Fitting a nanobody to a TfoX N-terminal domain

A phenylalanine on a loop, set between a methionine and a glycine, is the landmark of this methionine-rich binding site. The target is a TfoX N-terminal domain-containing protein from Rhodobacterales, and the binder is a nanobody of 121 residues.

Target sequence: MAYDDGMAAQLRDDLGDLEGLREVKMFGGLCFMWRGNMLCGAHGQNGGGGLMRVGKDWHARALSLPGVRPMAMTGRSMTGFVDLDETAMGDDTVRAAALAMAKEFVGALPAK

Starting nanobody: EVQLVESGGGLVQPGGSLTLSCAASGFISRILEMAWYRQAPGKKRELVAGILDNGRTDYADSVKGRFTISRDNAKNSVYLQMNSLRAEDTAVYYCAAYVLDGDSDDLNLYWGQGTLVTVSS

Structure prediction before any mutation:
Amino acid sequence: MAYDDGMAAQLRDDLGDLEGLREVKMFGGLCFMWRGNMLCGAHGQNGGGGLMRVGKDWHARALSLPGVRPMAMTGRSMTGFVDLDETAMGDDTVRAAALAMAKEFVGALPAK
Amino acid sequence: EVQLVESGGGLVQPGGSLTLSCAASGFISRILEMAWYRQAPGKKRELVAGILDNGRTDYADSVKGRFTISRDNAKNSVYLQMNSLRAEDTAVYYCAAYVLDGDSDDLNLYWGQGTLVTVSS
């Protein structure tokens, strides 16, 4: 699936100082890999969105944020993954909170 | 853990055809996307073709109309039919899979070891 260039640019800006970050382009989206672990991504499904890997401990809290929903890409909810819709991606406060959760969780994972 | 094994590379003349195969094995929960990348010596690895688990495909502009990606979900395999090959298509071709592991709540990108395609003029 195609991804929204604007969402990708926003994530790039938000994460620009993160050491060990790599972008992997897939036709399903743009994935940001931090030290070999998926951190977040931009996708074009259902009007587009920002996928965030927040982990199981943050999962319920992340879902309480406006415009943040269970992962929609698979038709199956995955604990630890949330999807930010266009409204949430455009809200600097919501997006920053979700990214902070994701950085905390993924940053604690062993490098791959 | 998922393992990817590519096959089907070889030496072919310009204008010829090859079919690349990639089989995924191991602990496979759900493969969201499989894709082919290629890397020529001294160049960066580039995305060639991808296929989502819903069947949607996409291609790099340089291969549109010549390459066709397909998927056999029963075999967890992806294929790349390469027609009208050119010297510029010479590269090591890598299979990649984007796998959602429901048990560990992990989303992983796996790479195969690659298969060489040489198009000699």
């Amino acid at each position: 699936m195609a991804y929204d260039d604007g969402m990708a640019a926003q994530l790039r800006d938000d994460l620009g100082d993160l050491e060990g970050l790599r972008e992997v382009k897939m036709f399903g989206g743009l994935c940001f890999m931090w030290r070999g672990n998926m951190l977040c991504g931009a996708h074009g499904q259902n009007g587009g969105g920002g996928l965030m890997r927040v982990g199981k401990d943050w999962h319920a809290r992340a879902l309480s944020l406006p415009g943040v929903r269970p992962m929609a890409m698979t038709g199956r909810s995955m604990t630890g993954f949330v999807d930010l819709d266009e409204t949430a991606m455009g809200d600097d406060t919501v997006r920053a909170a979700a990214l902070a959760m994701a950085k905390e969780f993924v940053g604690a994972l062993p490098a791959k | 853990e998922v393992q990817l094994v590519e096959s089907g590379g070889g030496l072919v003349q310009p204008g010829g055809s090859l079919t690349l195969s990639c089989a995924a094995s191991g602990f496979i929960s759900r493969i969201l996307e499989m894709a082919w990348y290629r890397q020529a010596p001294g160049k960066k690895r580039e995305l060639v073709a991808g296929i989502l688990d819903n069947g949607r495909t996409d291609y790099a502009d340089s291969v549109k109309g010549r390459f066709t990606i397909s998927r056999d979900n029963a075999k967890n395999s992806v294929y790349l039919q390469m027609n009208s090959l050119r010297a510029e298509d010479t590269a090591v071709y890598y299979c990649a899979a984007y796998v959602l592991d429901g048990d560990s709540d992990d989303l992983n990108l796996y790479w195969g070891q690659g298969t060489l395609v040489t198009v000699s003029s």

All structures and effects here come from computer predictions of the interface, and none is measured. Numbering is sequential along each chain, with no antibody scheme applied.

At the start, the nanobody meets the target's Lys25 to Gly28 stretch, including the landmark Phe27, with framework residues and its first two binding loops, CDR1 and CDR2. The third loop, CDR3, covers nonpolar residues and forms salt bridges with target Arg53 and Lys112. Each mutant is built on and compared with the template, meaning the best design so far. Substitutions are always in the nanobody.

Does Leu107Ile gain or lose affinity relative to the starting template?

Prediction: Neither, to any clear degree. In CDR3, isoleucine keeps leucine's contacts with target Met38 and Phe81 and adds Met78, while binder Asp105 leaves target Thr79. The patch appears to accept either nonpolar shape, and the template stays as it is.

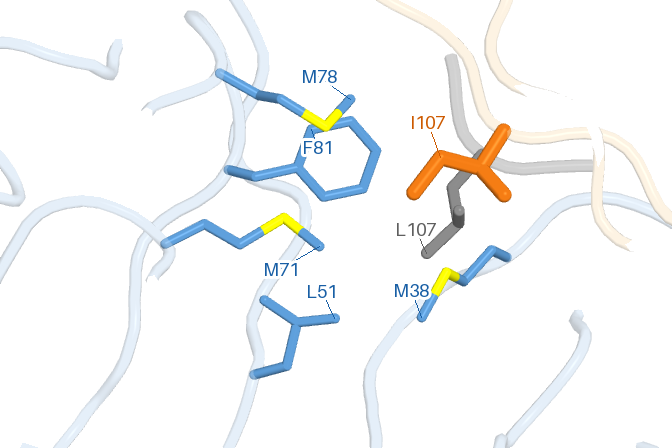
Leu107Ile, with the old side chain gray, the new one orange, and target residues including Met38, Met78 and Phe81 blue. In every panel, a dashed line is a polar contact in that particular model; the text counts only contacts that most of the models share.

Suppose Asp105Val is swapped in. Is that an upgrade for binding?

Prediction: No, a downgrade. The CDR3 aspartate rests against target Thr79. The mutant cannot be placed reliably on the target, so there are no new contacts to explain the loss.

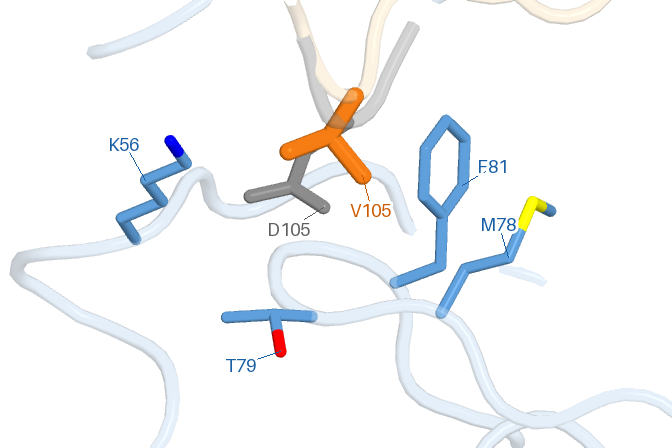
Asp105Val, with target Lys56, Met78, Thr79 and Phe81.

Would you expect Tyr98Trp to loosen the nanobody's hold?

Prediction: No, it tightens it greatly. The CDR3 tyrosine lies against target Met26, Cys31 and Met38. Tryptophan keeps the first two and exchanges Met38 for Val24 and Met33. Elsewhere, binder Leu47 reaches target Lys25, and the backbone of binder Asp103 hydrogen-bonds to target Lys56. This sulfur-rich patch may prefer a more hydrophobic side chain than tyrosine. The mutant becomes the template.

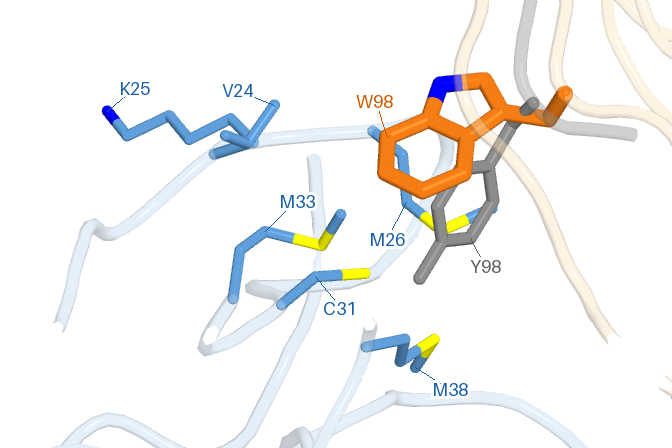
Tyr98Trp among target Val24, Met26, Cys31, Met33 and Met38.

In the model, does Thr57Ser tighten or loosen the complex?

Prediction: It loosens it. Either CDR2 residue only grazes target Phe27. Hydrogen bonds from binder Asp58 to target Met1 and from binder Asp103 to target Lys56 disappear, while one forms between binder Asp105 and target Arg53. The cost of removing the methyl group is probably indirect.

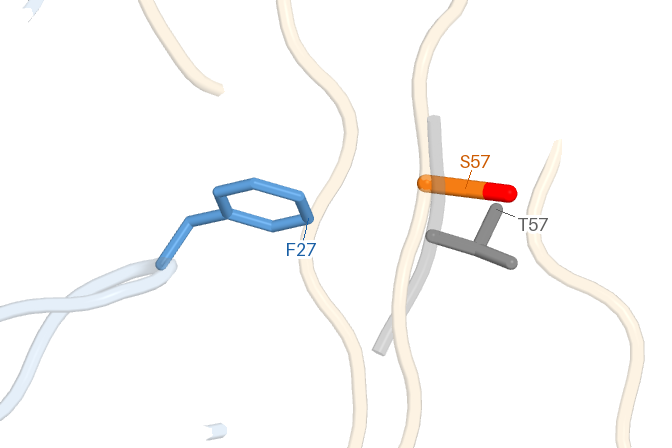
Thr57Ser near target Phe27.

Evaluate Glu33Pro + Trp98Met: better binder, worse binder, or equivalent?

Prediction: A far worse binder. In the template, CDR1's Glu33 lies against target Met26 and Phe27 and hydrogen-bonds to the Phe27 backbone, while binder Trp98 covers the sulfur-rich patch. The mutant has no dependable bound structure. Proline cannot make glutamate's hydrogen bond and restricts the backbone, but this pair alone cannot show which substitution is responsible.

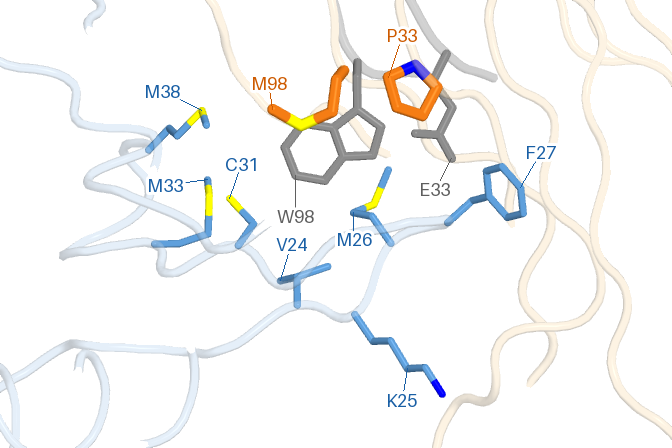
Glu33Pro + Trp98Met, with target residues including Met26, Phe27 and Cys31.

Is affinity gained or lost with Asn108Tyr?

Prediction: It is lost. The CDR3 asparagine hydrogen-bonds to target Lys112, whereas tyrosine merely leans on it. Binder Asp58 also loses target Met1, and binder Trp98 loses target Met33. A small polar partner seems to suit this lysine better than a ring.

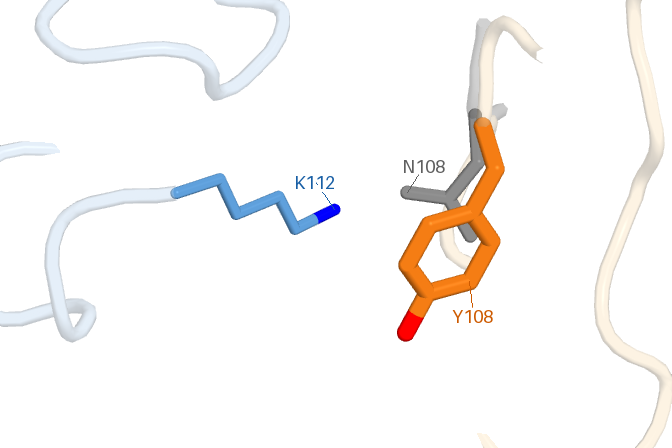
Asn108Tyr beside target Lys112.

Would Thr57Leu + Asn108Tyr be an upgrade for binding?

Prediction: No, a downgrade. Leucine gives up threonine's faint touch on target Phe27, and tyrosine again replaces the hydrogen bond to target Lys112 with simple contact. Asn108Tyr is unfavorable alone and the leucine does not rescue it, though its own effect is unclear.

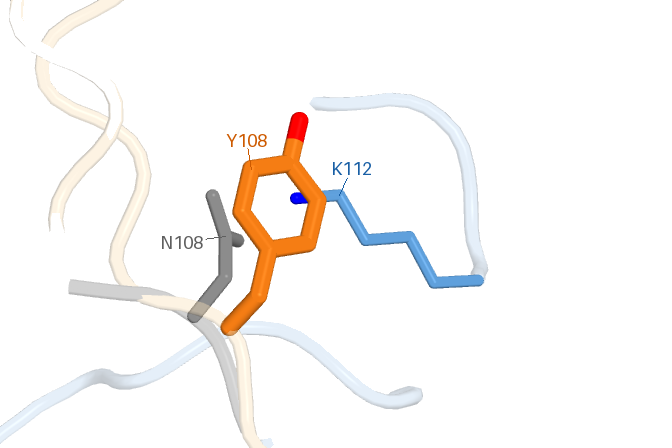
The Asn108Tyr substitution of this pair, with target Lys112.

Do you expect Ser104Trp to loosen the hold on the target?

Prediction: No, it tightens it. The CDR3 serine only brushes target Lys56, while the tryptophan forms a hydrogen bond with target Thr79, backbone to backbone. Target Arg76 gains a hydrogen bond with binder Ser29, contact with binder Leu32 and a salt bridge with binder Asp53, and it no longer sits near the like charge of binder Arg30. Although some contacts elsewhere are lost, this wider resettling may explain the benefit. The template now carries Trp98 and Trp104.

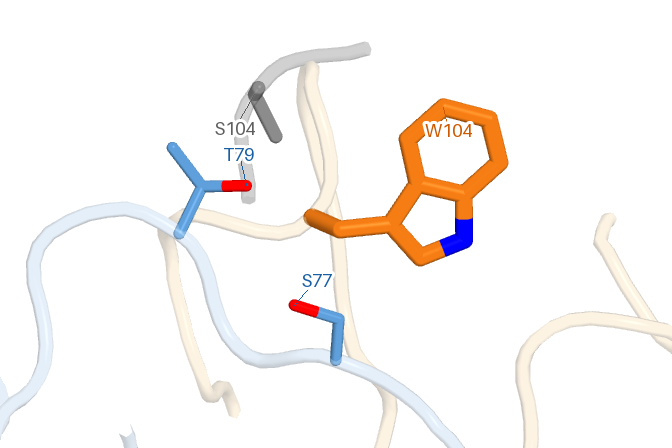
Ser104Trp near target Ser77 and Thr79, with the old binder laid onto the new pose.

Does Ser29Thr tighten or loosen the modelled complex?

Prediction: It loosens it. The CDR1 serine shares a backbone hydrogen bond with target Arg76, but threonine finds no lasting partner. That arginine also leaves binder Leu32 and again approaches binder Arg30, so repulsion between positive charges may contribute.

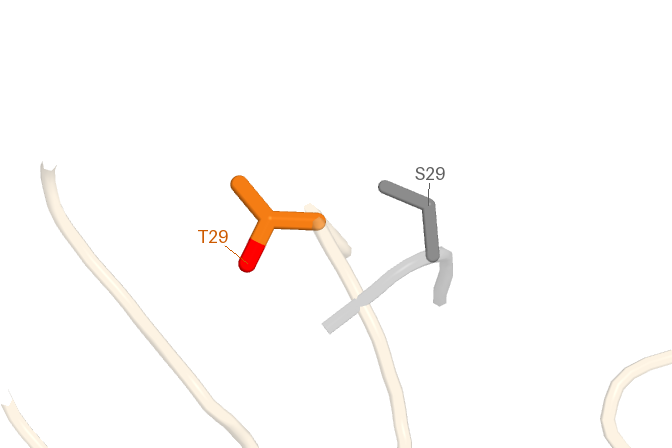
Ser29Thr, with the old binder laid onto the new pose and no target residue close enough to draw.

How does Trp98Met + Leu107Ile rate: better binder, worse binder, or equivalent?

Prediction: A better binder. Met98 keeps target Met26 and Cys31 but releases Val24, and Ile107 touches target Phe81 as well as Met38. Binder Glu33 gains a hydrogen bond to the target's Gly28 backbone and binder Trp104 reaches target Met73, while binder Ser29 and Leu32 let go of target Arg76.

The two nonpolar side chains may fit well together, but neither is tested alone on this template, so the credit goes to the pair. Both are carried forward. Since Met98 is tolerated here, proline becomes the likelier cause of the earlier loss with Glu33Pro + Trp98Met.

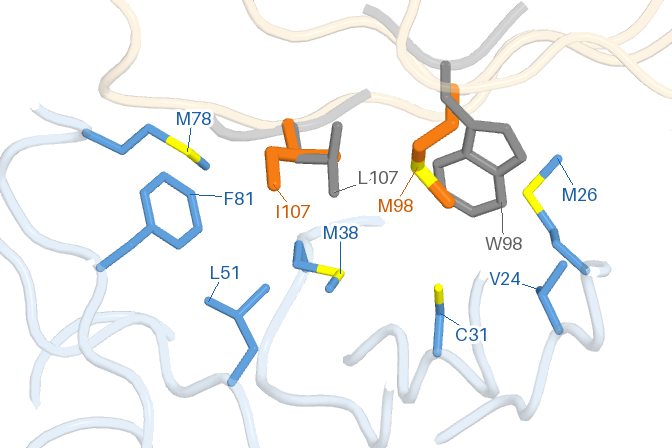
Trp98Met + Leu107Ile, with target residues including Met26, Cys31, Met38 and Phe81.

Does Gly50Glu gain or lose affinity against this template?

Prediction: It loses a great deal. The CDR2 glycine sits just within reach of target Phe27. Glutamate makes a hydrogen bond to the target's Gly28 backbone, but binder Glu33 loses its own bond there and binder Leu47 loses target Met26. The added bulk and charge probably crowd a spot already served by an acid.

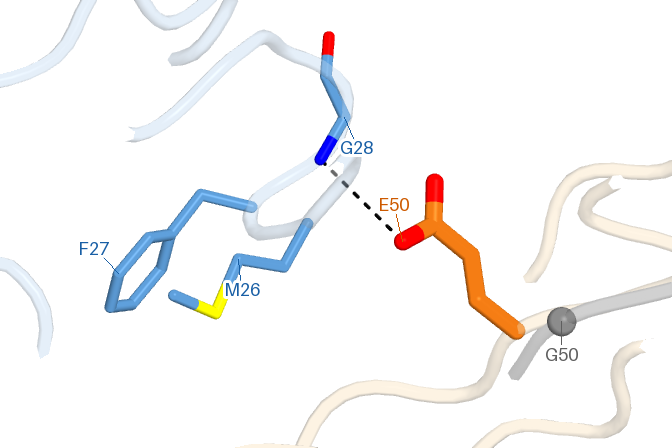
Gly50Glu beside target Met26, Phe27 and Gly28.

Suppose the substitution is Trp104Glu. Is binding upgraded?

Prediction: No, it is sharply downgraded. In this template the tryptophan nestles against target Met73, Arg76 and Met78, while glutamate holds on to nothing. Binder Asp105 gains a salt bridge to target Arg76 but loses its backbone hydrogen bond to target Arg53. The new charge pair apparently cannot replace the ring's broad contact.

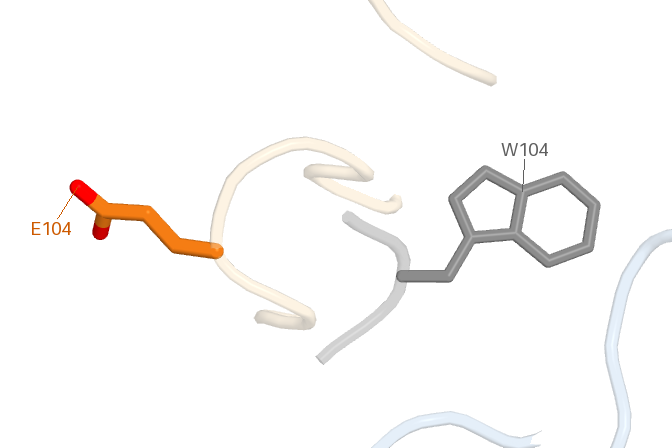
Trp104Glu, with the old binder laid onto the new pose and no target residue within drawing range.

Would Asp58Asn loosen the binder's grip?

Prediction: Yes, it loosens. Both CDR2 side chains lie against target Phe27. Farther away, binder Trp104 loses target Met73 and Met78, and binder Arg30 meets target Thr74. The negative charge may help position the binder, but the local contacts do not show how.

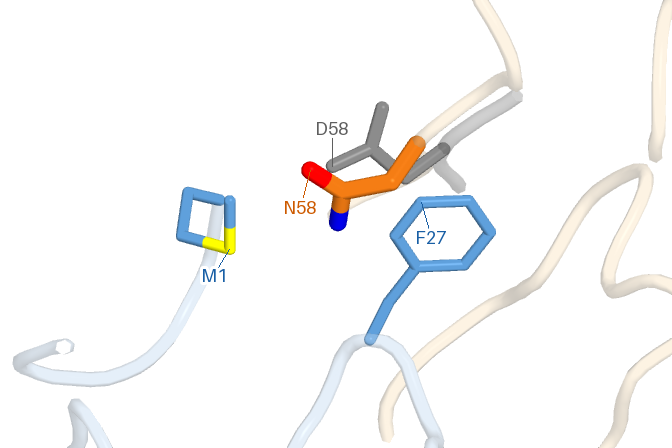
Asp58Asn, with target Met1 and Phe27.

Is the computed complex tighter or looser with Asp58Met?

Prediction: Looser. Methionine also touches target Phe27, and nothing else shifts, so the contacts leave this unexplained. With both an amide and a nonpolar replacement falling short, the position seems to prefer aspartate.

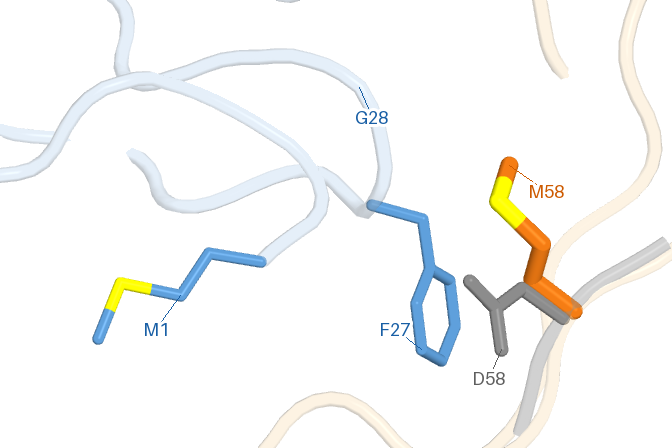
Asp58Met, with target Met1, Phe27 and Gly28.

Evaluate Leu52Gly: is the binder better, worse, or equivalent?

Prediction: Far worse. The CDR2 leucine only skims target Phe27, Gly28 and Gln45, and glycine retains just the first. Yet binder Leu47, Met98 and Trp104 lose target Phe27, Cys31 and Met73 respectively, and new contacts from binder Tyr37 and Arg56 do not compensate. Leucine may brace the binding surface in a way that flexible glycine cannot.

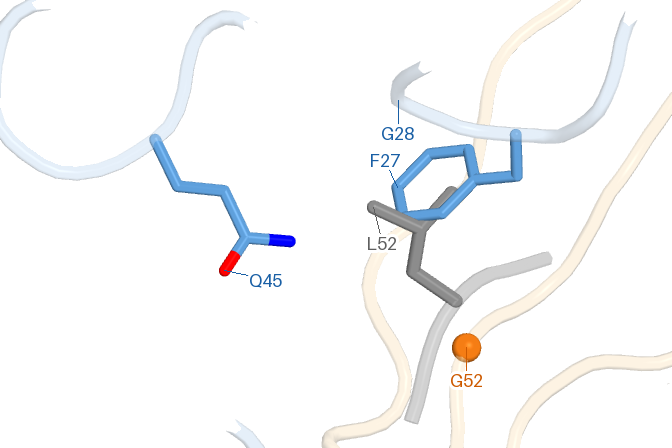
Leu52Gly near target Phe27, Gly28 and Gln45.

Does affinity rise or fall with Trp104Asp?

Prediction: It falls. Like glutamate, aspartate keeps none of the ring's contacts with target Met73, Arg76 and Met78, and binder Asp105 again loses its hydrogen bond to target Arg53. Both acids seem poor matches for these methionines, though the contacts do not explain why aspartate costs less.

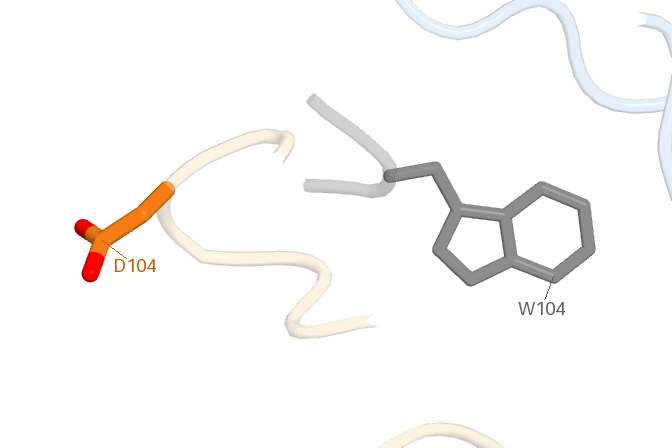
Trp104Asp, with the old binder laid onto the new pose and no target residue near enough to show.

If Arg30Gly is swapped in, is that an upgrade?

Prediction: No, a downgrade. The CDR1 arginine lightly touches target Met73 and Thr74, while glycine makes no steady contact. Binder Trp104 also loses target Met73 and Met78, suggesting that the arginine helps keep the neighboring loops in place.

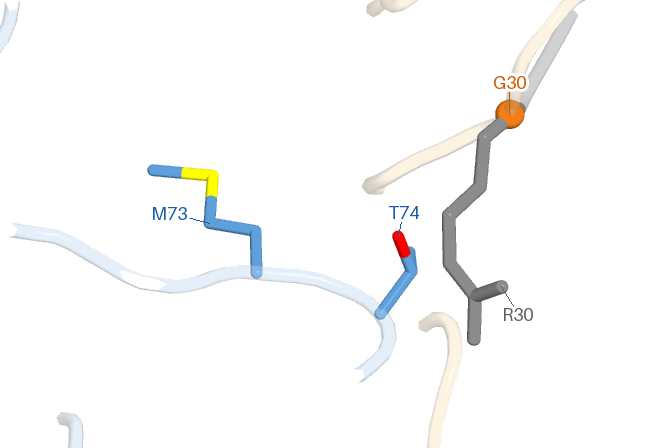
Arg30Gly near target Met73 and Thr74.

Would you expect the hold to loosen with Leu100Asn?

Prediction: Yes, greatly. The CDR3 leucine presses against target Met78, which asparagine scarcely reaches. Binder Trp104 loses target Met73, and binder Asp106 no longer lies against target Arg53. A polar amide is costly to take out of water and probably makes a poor partner for the methionine.

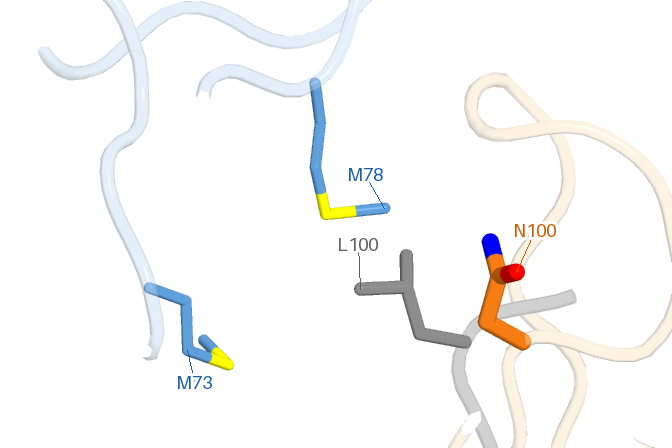
Leu100Asn, with target Met73 and Met78.

The best design overall differs from the start by Tyr98Met + Ser104Trp + Leu107Ile. It is predicted to bind far better, and its interface is modelled with confidence.

Final nanobody: EVQLVESGGGLVQPGGSLTLSCAASGFISRILEMAWYRQAPGKKRELVAGILDNGRTDYADSVKGRFTISRDNAKNSVYLQMNSLRAEDTAVYYCAAMVLDGDWDDINLYWGQGTLVTVSS

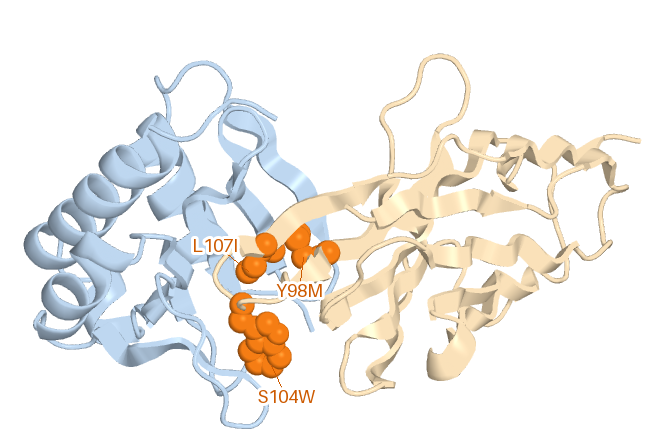
The whole final complex, with the target pale blue, the binder pale orange, and the side chains that differ from the start as orange spheres.

For this target, the predictions favor nonpolar CDR3 side chains over the methionine-rich surface. Binder Met98 meets target Met26 and Cys31, binder Leu100 meets target Met78, and binder Ile107 meets target Met38 and Phe81. The broad ring of binder Trp104 spans target Met73, Arg76 and Met78. Positions 98 and 107 accept more than one hydrophobic shape, whereas an amide at 100 or an acid at 104 is disfavored.

Around the target's Phe27 loop, the favored binder keeps Glu33 and Tyr37 for hydrogen bonds to the backbone, Leu47 and Asp58 against the ring, and a tiny Gly50 to leave room. Target Arg53 and Lys112 are met by the charge of binder Asp106 and by hydrogen bonds from binder Asp105 and Asn108. The roles of Tyr37, Leu47 and Asp106 rest on modelled contacts alone.

The predictions also favor keeping binder Ser29, Arg30, Leu52 and Thr57, despite their scant contact in the final complex. They argue against cutting such residues back to glycine, putting glutamate at position 50, or trading the hydrogen bond at position 108 for bulk.